Interviewer: The target is a YheU family protein from Gammaproteobacteria, possibly a single domain of it, and the binder is a nanobody.

Target sequence: MIIPYEQLHPDTLNALIEEFVSRDGTDYGTNEISLAAKVEQVRCKLAAGEAVILFSESKGLCNIVHKDML

Starting nanobody: QVQLVESVGGLVQPGDSLRLSCAASGPGFHEYNFAWFRQVPGKEREFVSHIDRLRLEDYADSVEGRFTISRDSAKRTVYLQMNTLAPEDTAAYYCAARRPSYRSLAEAEYYSSWGQGTLVTVSS

Structure prediction before any mutation:
């Protein structure tokens, strides 16, 4: 089920984005990009409609996916 | 597991551009993060670029601003656009794939699938 990101509580949305960014790894051998910068990149993707939030009823969990998954 | 095949590389002059492609076959293209690595003979594989499932891009400092990674879901292909090539970019280039992980983007051992590599030579 697709959830419009605007319908999530701001704190809930931020936590979801932070979890997503943390699970994809944010460091590489010569450079490290900040968590805040990665969070903002995901926020921009959601605002542009390129990423969407999917809700799993069985787990009560949200995930962030690219719109091409739809 | 996804299977990866890189395009033919090439011999180019300093300042030239070259675009590599990496065809991905098998199930689950959308579930993978993709990266490019390169290797000069006698050295370990070096991280070049990474793209995640939301198309967020990461680059090694040595290529940032010159190289661009992208992915095309319809064609199941990953690209590396290499601009302003220099002799130090000469290497075998490898496409790699992994599922999302807490592990470093730059460590080759955390990638589960690899292409066979393609040679890019920038003349001096």

Where is the site?

Designer: It spans the target's helix around F20, the loop from G25, the helical face from K38 to K45, and the strand from I64 to H66 with its tail. Both chains are numbered sequentially, without an antibody scheme. All structures and binding changes here are computed, and none is measured in the lab.

Interviewer: The first variant makes L54V, P100D and S104H in the binder. What happens?

Designer: Predicted affinity is lower, with no reliable pose. L54, in CDR2, sat against the target's F20, V42 and I64 to H66, while P100 and S104, in CDR3, only grazed the target. The shorter valine may underfill that largely hydrophobic patch.

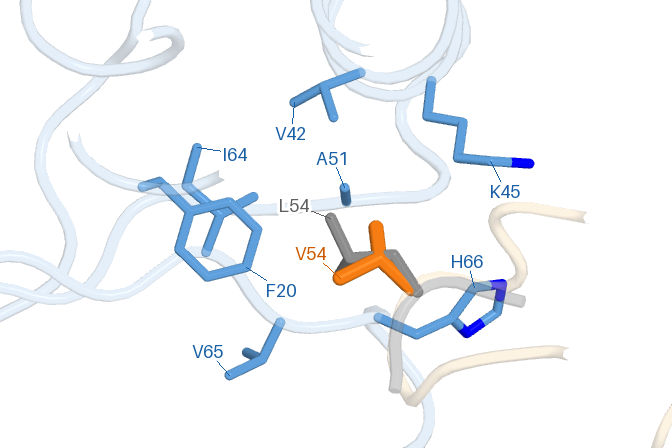
L54V beside target F20, V42 and I64, with the old side chain gray, the new one orange and target residues blue. Only one of the repeated predictions is pictured each time, with dashes for its possible hydrogen bonds; only those that persist from model to model count as bonds in the text.

Interviewer: What about Y59R, P100G and S104G?

Designer: Predicted binding is about unchanged, so the starting sequence remains the working design. The pose shifts, and G104 gains a backbone hydrogen bond to target D27. But R59, in CDR2, makes no steady contact, and binder R53 loses its salt bridge to target D24. Gains and losses may cancel.

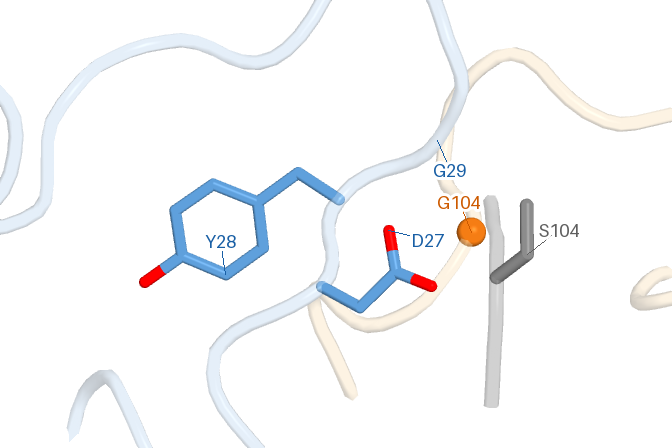
S104G with target D27, Y28 and G29.

Interviewer: And L54H with P100N?

Designer: The pair is computed to be unfavorable, and its placement is uncertain. A polar histidine may be a poor substitute for leucine against target F20 and V42, though N100 could contribute too.

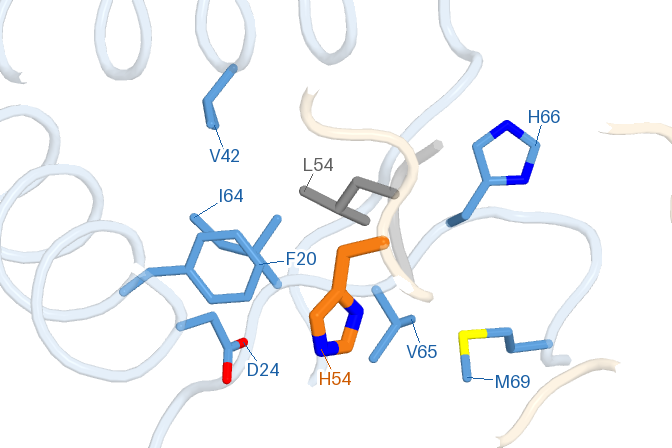
L54H with target F20, V42, I64 and H66.

Interviewer: How do L54Y and P100L fare?

Designer: They are predicted to weaken binding, and no dependable pose emerges. Tyrosine may be too bulky for the space leucine occupied, while losing proline could loosen CDR3.

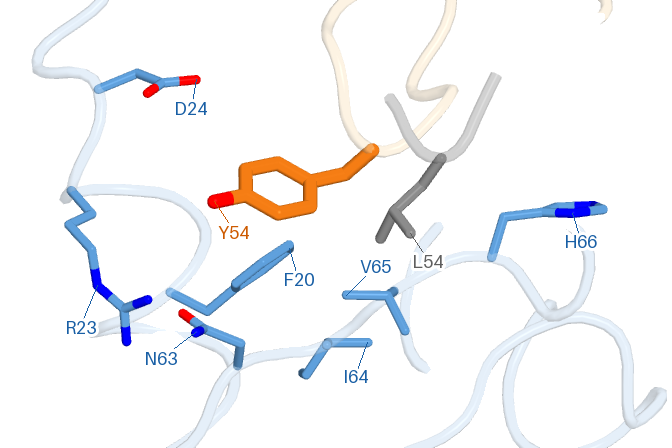
L54Y with target F20, I64, V65 and H66.

Interviewer: What do D52P, D58A and P100L do?

Designer: That variant is less likely to bind, by the model, which cannot place it confidently. In CDR2, D52 lay near the like-charged target D24, and D58 formed a salt bridge with target K38. Losing the bridge, or constraining the backbone with proline, may outweigh any relief from repulsion.

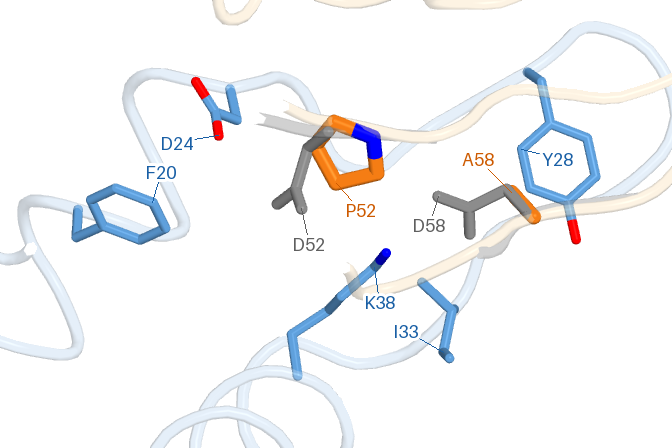
D58A and D52P laid onto the earlier design's pose, with target F20, D24 and K38.

Interviewer: And R55L with Y102W?

Designer: They are predicted to diminish binding, leaving the pose unsettled. R55, in CDR2, hydrogen-bonded to target H66 and paired with D68, and leucine's side chain can do neither. Y102, in CDR3, only brushed target S22, R23 and G25, so its contacts explain little.

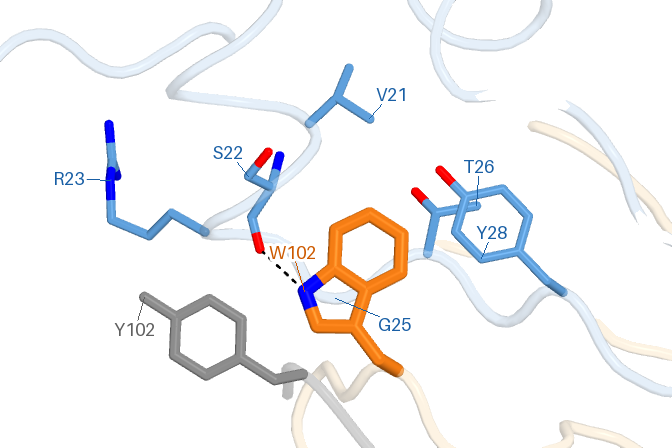
Y102W with target S22, R23 and G25.

Interviewer: What comes of R53Y, L56A and S104R?

Designer: Predicted affinity is lower, without a trustworthy pose. In CDR2, tyrosine cannot keep R53's salt bridge to target D24, and alanine removes most of the side chain that rested on target Q41 and K45. Either could matter.

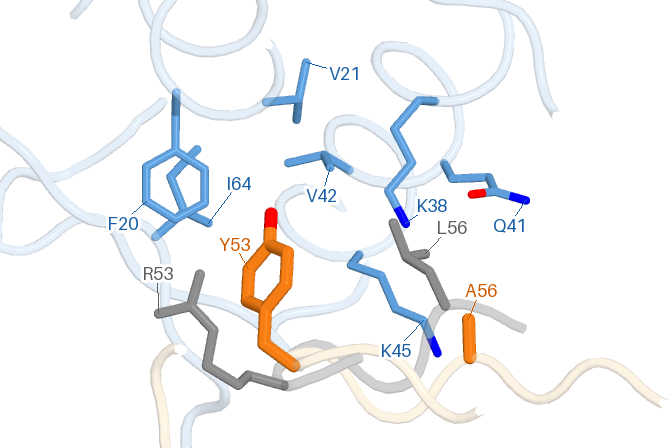
R53Y and L56A with target F20, Q41 and K45.

Interviewer: How about P100W, S101H and R103Y?

Designer: These CDR3 edits are computed to be unfavorable, and the pose is in doubt. S101 made backbone hydrogen bonds with target R23 and G25, while P100 and R103 hardly reached the target. Added rings may crowd that close approach.

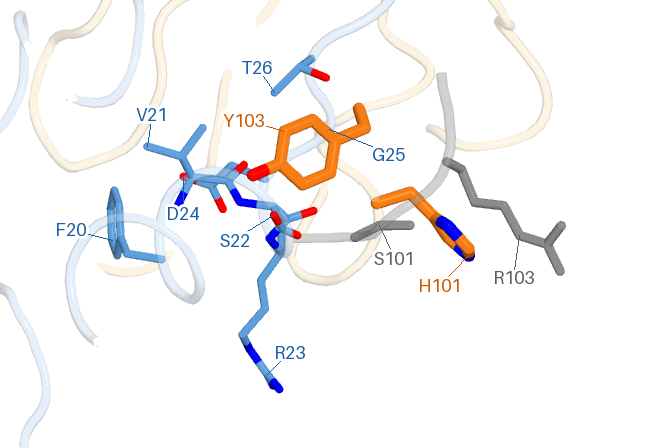
R103Y and S101H laid onto the earlier design's pose, with target R23, D24 and G25.

Interviewer: What about L54I with R55D?

Designer: This is predicted to boost binding greatly, and it becomes the working design. I54 keeps leucine's partners and adds target K45 and A51, suggesting that its branching fits better. D55 still hydrogen-bonds to H66, though the bridge to D68 goes. Elsewhere, binder D52 settles against target F20 and D24, and binder R98 bonds to D24's backbone, while R53 loses its salt bridge. Neither edit can take sole credit.

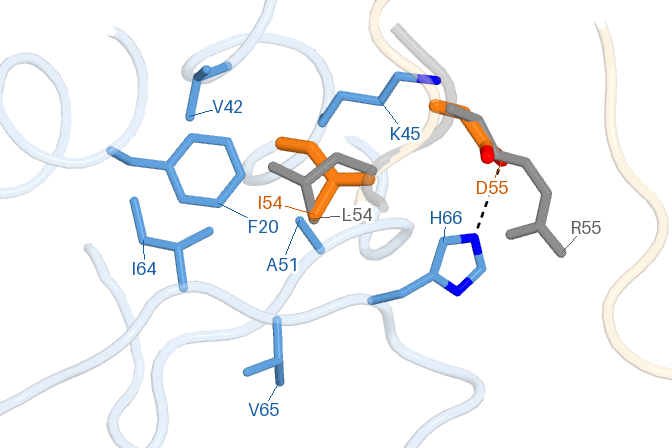
L54I and R55D with target F20, V42, K45, A51 and H66.

Interviewer: On that background, what do P100E, S101H and S104L do?

Designer: Predicted affinity is far lower, with no credible pose. P100 now lay against target R23, S101 bonded through its backbone to R23 and G25, and S104 skimmed D27. Glutamate might seem to suit R23, but these larger side chains may disturb the loop's fit.

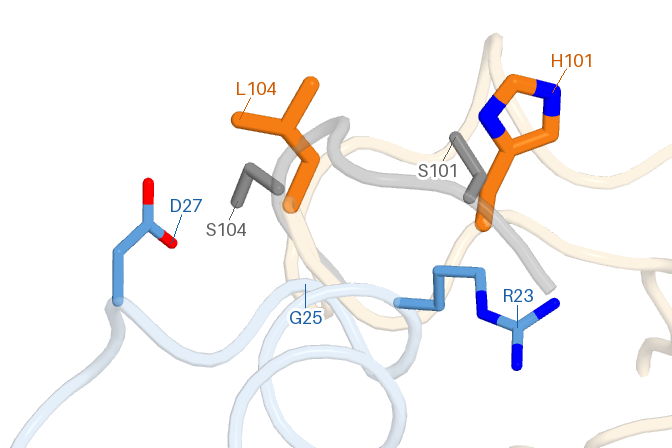
S101H and S104L laid onto the earlier design's pose, with target R23, G25 and D27.

Interviewer: And R53F with D55Q?

Designer: The variant is much less likely to bind, by the model, and its position is unresolved. R53 rested on target F20 near the like-charged R23, and D55 bonded to H66. Phenylalanine could pack and glutamine could hydrogen-bond, so the old contacts offer no clear explanation.

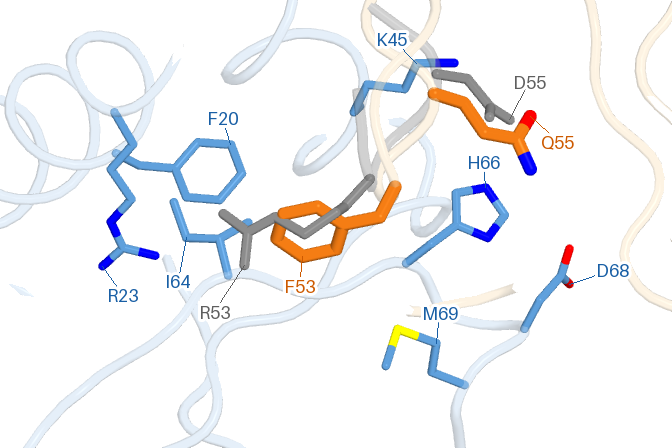
R53F and D55Q with target F20, R23 and H66.

Interviewer: What happens with R53K and I54A?

Designer: They are predicted to weaken binding sharply, and no firm pose remains. Lysine preserves the charge, whereas alanine strips away most of the side chain lying against target F20, V42 and I64. That lost packing is the likelier cause.

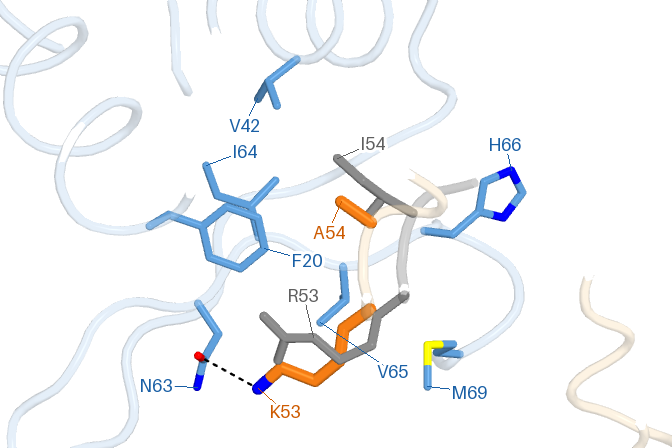
I54A and R53K with target F20, V42, I64 and H66.

Interviewer: How does H30N with R53Y turn out?

Designer: It is computed to be strongly unfavorable, with an unreliable pose. H30, in CDR1, leaned on target M69, and asparagine offers less surface. Tyrosine also replaces the flexible arginine beside target F20, so the cause is ambiguous.

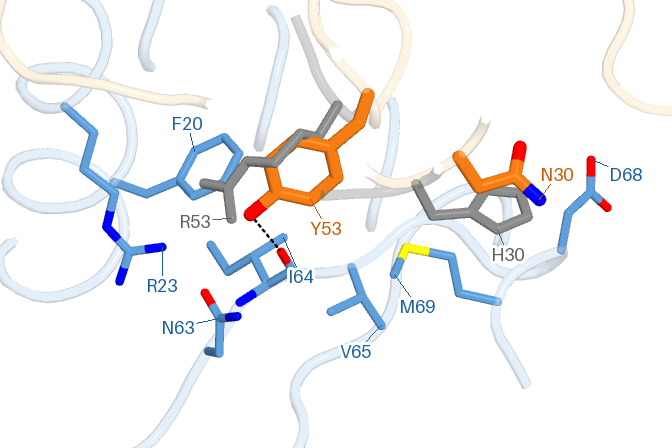
R53Y and H30N with target F20, R23 and M69.

Interviewer: And I54L, S101T and Y102R?

Designer: They are predicted to diminish binding substantially, although a pose survives. L54 loses target K45, and binder D52 no longer rests on F20 and D24. T101 keeps the backbone bonds. R102 bonds to target S22 and R23 but gives up tyrosine's hydrogen bond and packing with E19. Those losses may outweigh the new bonds.

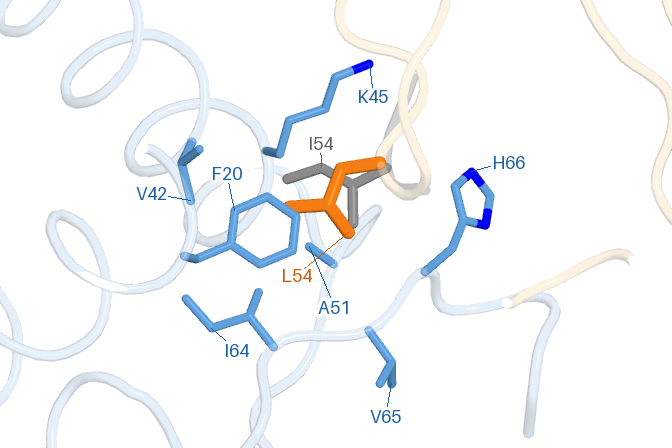
I54L with target F20, V42, K45 and A51.

Interviewer: What about R98L, L105F and A108P?

Designer: These CDR3 edits are predicted to strengthen binding, and all join the working design. L105 had only skirted the target loop, whereas F105 lies against G25, T26 and D27 and makes a backbone hydrogen bond with T26. L98 gives up the bond to target D24, but binder N33 and R53 now engage that residue. S101 loses its bond to G25, and P108, like the alanine before it, has no steady contact. The broad ring plausibly helps, though its effect is not isolated.

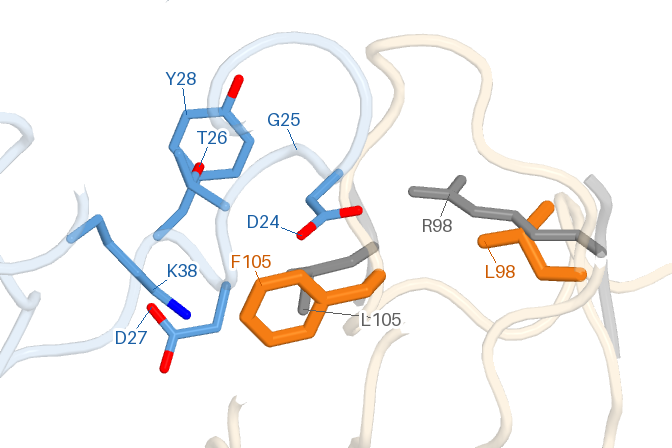
L105F and R98L with target D24, G25, T26 and D27.

Interviewer: And D52P, Y102N and F105V?

Designer: Predicted affinity is much lower, and the model finds no convincing pose. D52 sat against target F20 and D24, Y102 against E19, S22 and R23, and F105 along the loop. Replacing both rings with smaller side chains probably costs packing, and proline may distort CDR2.

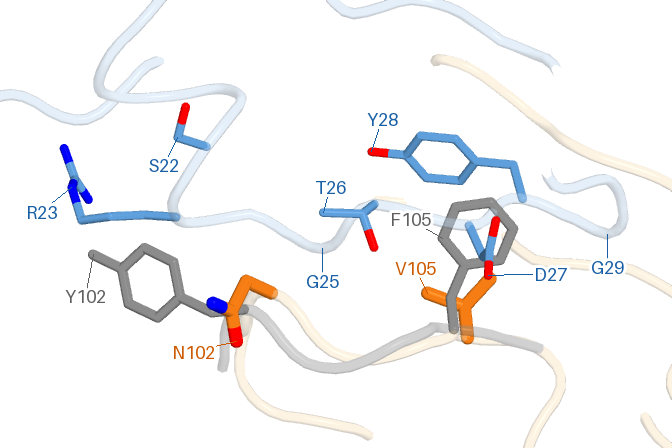
Y102N and F105V with target S22, R23, G25, T26 and D27.

Interviewer: Which design is best overall?

Designer: The one carrying L54I, R55D, R98L, L105F and A108P. Its predicted binding is far stronger than the start's, with moderate confidence in the interface.

Final nanobody: QVQLVESVGGLVQPGDSLRLSCAASGPGFHEYNFAWFRQVPGKEREFVSHIDRIDLEDYADSVEGRFTISRDSAKRTVYLQMNTLAPEDTAAYYCAALRPSYRSFAEPEYYSSWGQGTLVTVSS

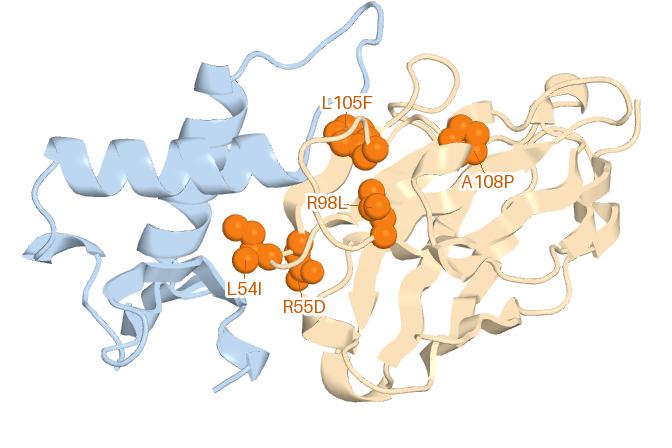
The final complex, with the target pale blue, the binder pale orange and side chains that differ from the start as orange spheres.

Interviewer: What does this target want from a binder?

Designer: The predictions favor a medium-sized aliphatic side chain at binder position 54, isoleucine in the best design, against target F20, V42 and I64. Around it, they favor D55 bonding to target H66, L56 resting on Q41 and K45, D58 pairing with K38, and R53 reaching F20 and D24. In CDR3, they favor a small residue at 101 for backbone bonding to target R23, tyrosine at 102 against E19, and an aromatic ring at 105 along G25 to D27.

They disfavor smaller or ring-bearing residues at 54, proline at 52, replacing R53, and added bulk at 100 and 101. Since every variant combines edits, each preference for a single position remains an inference.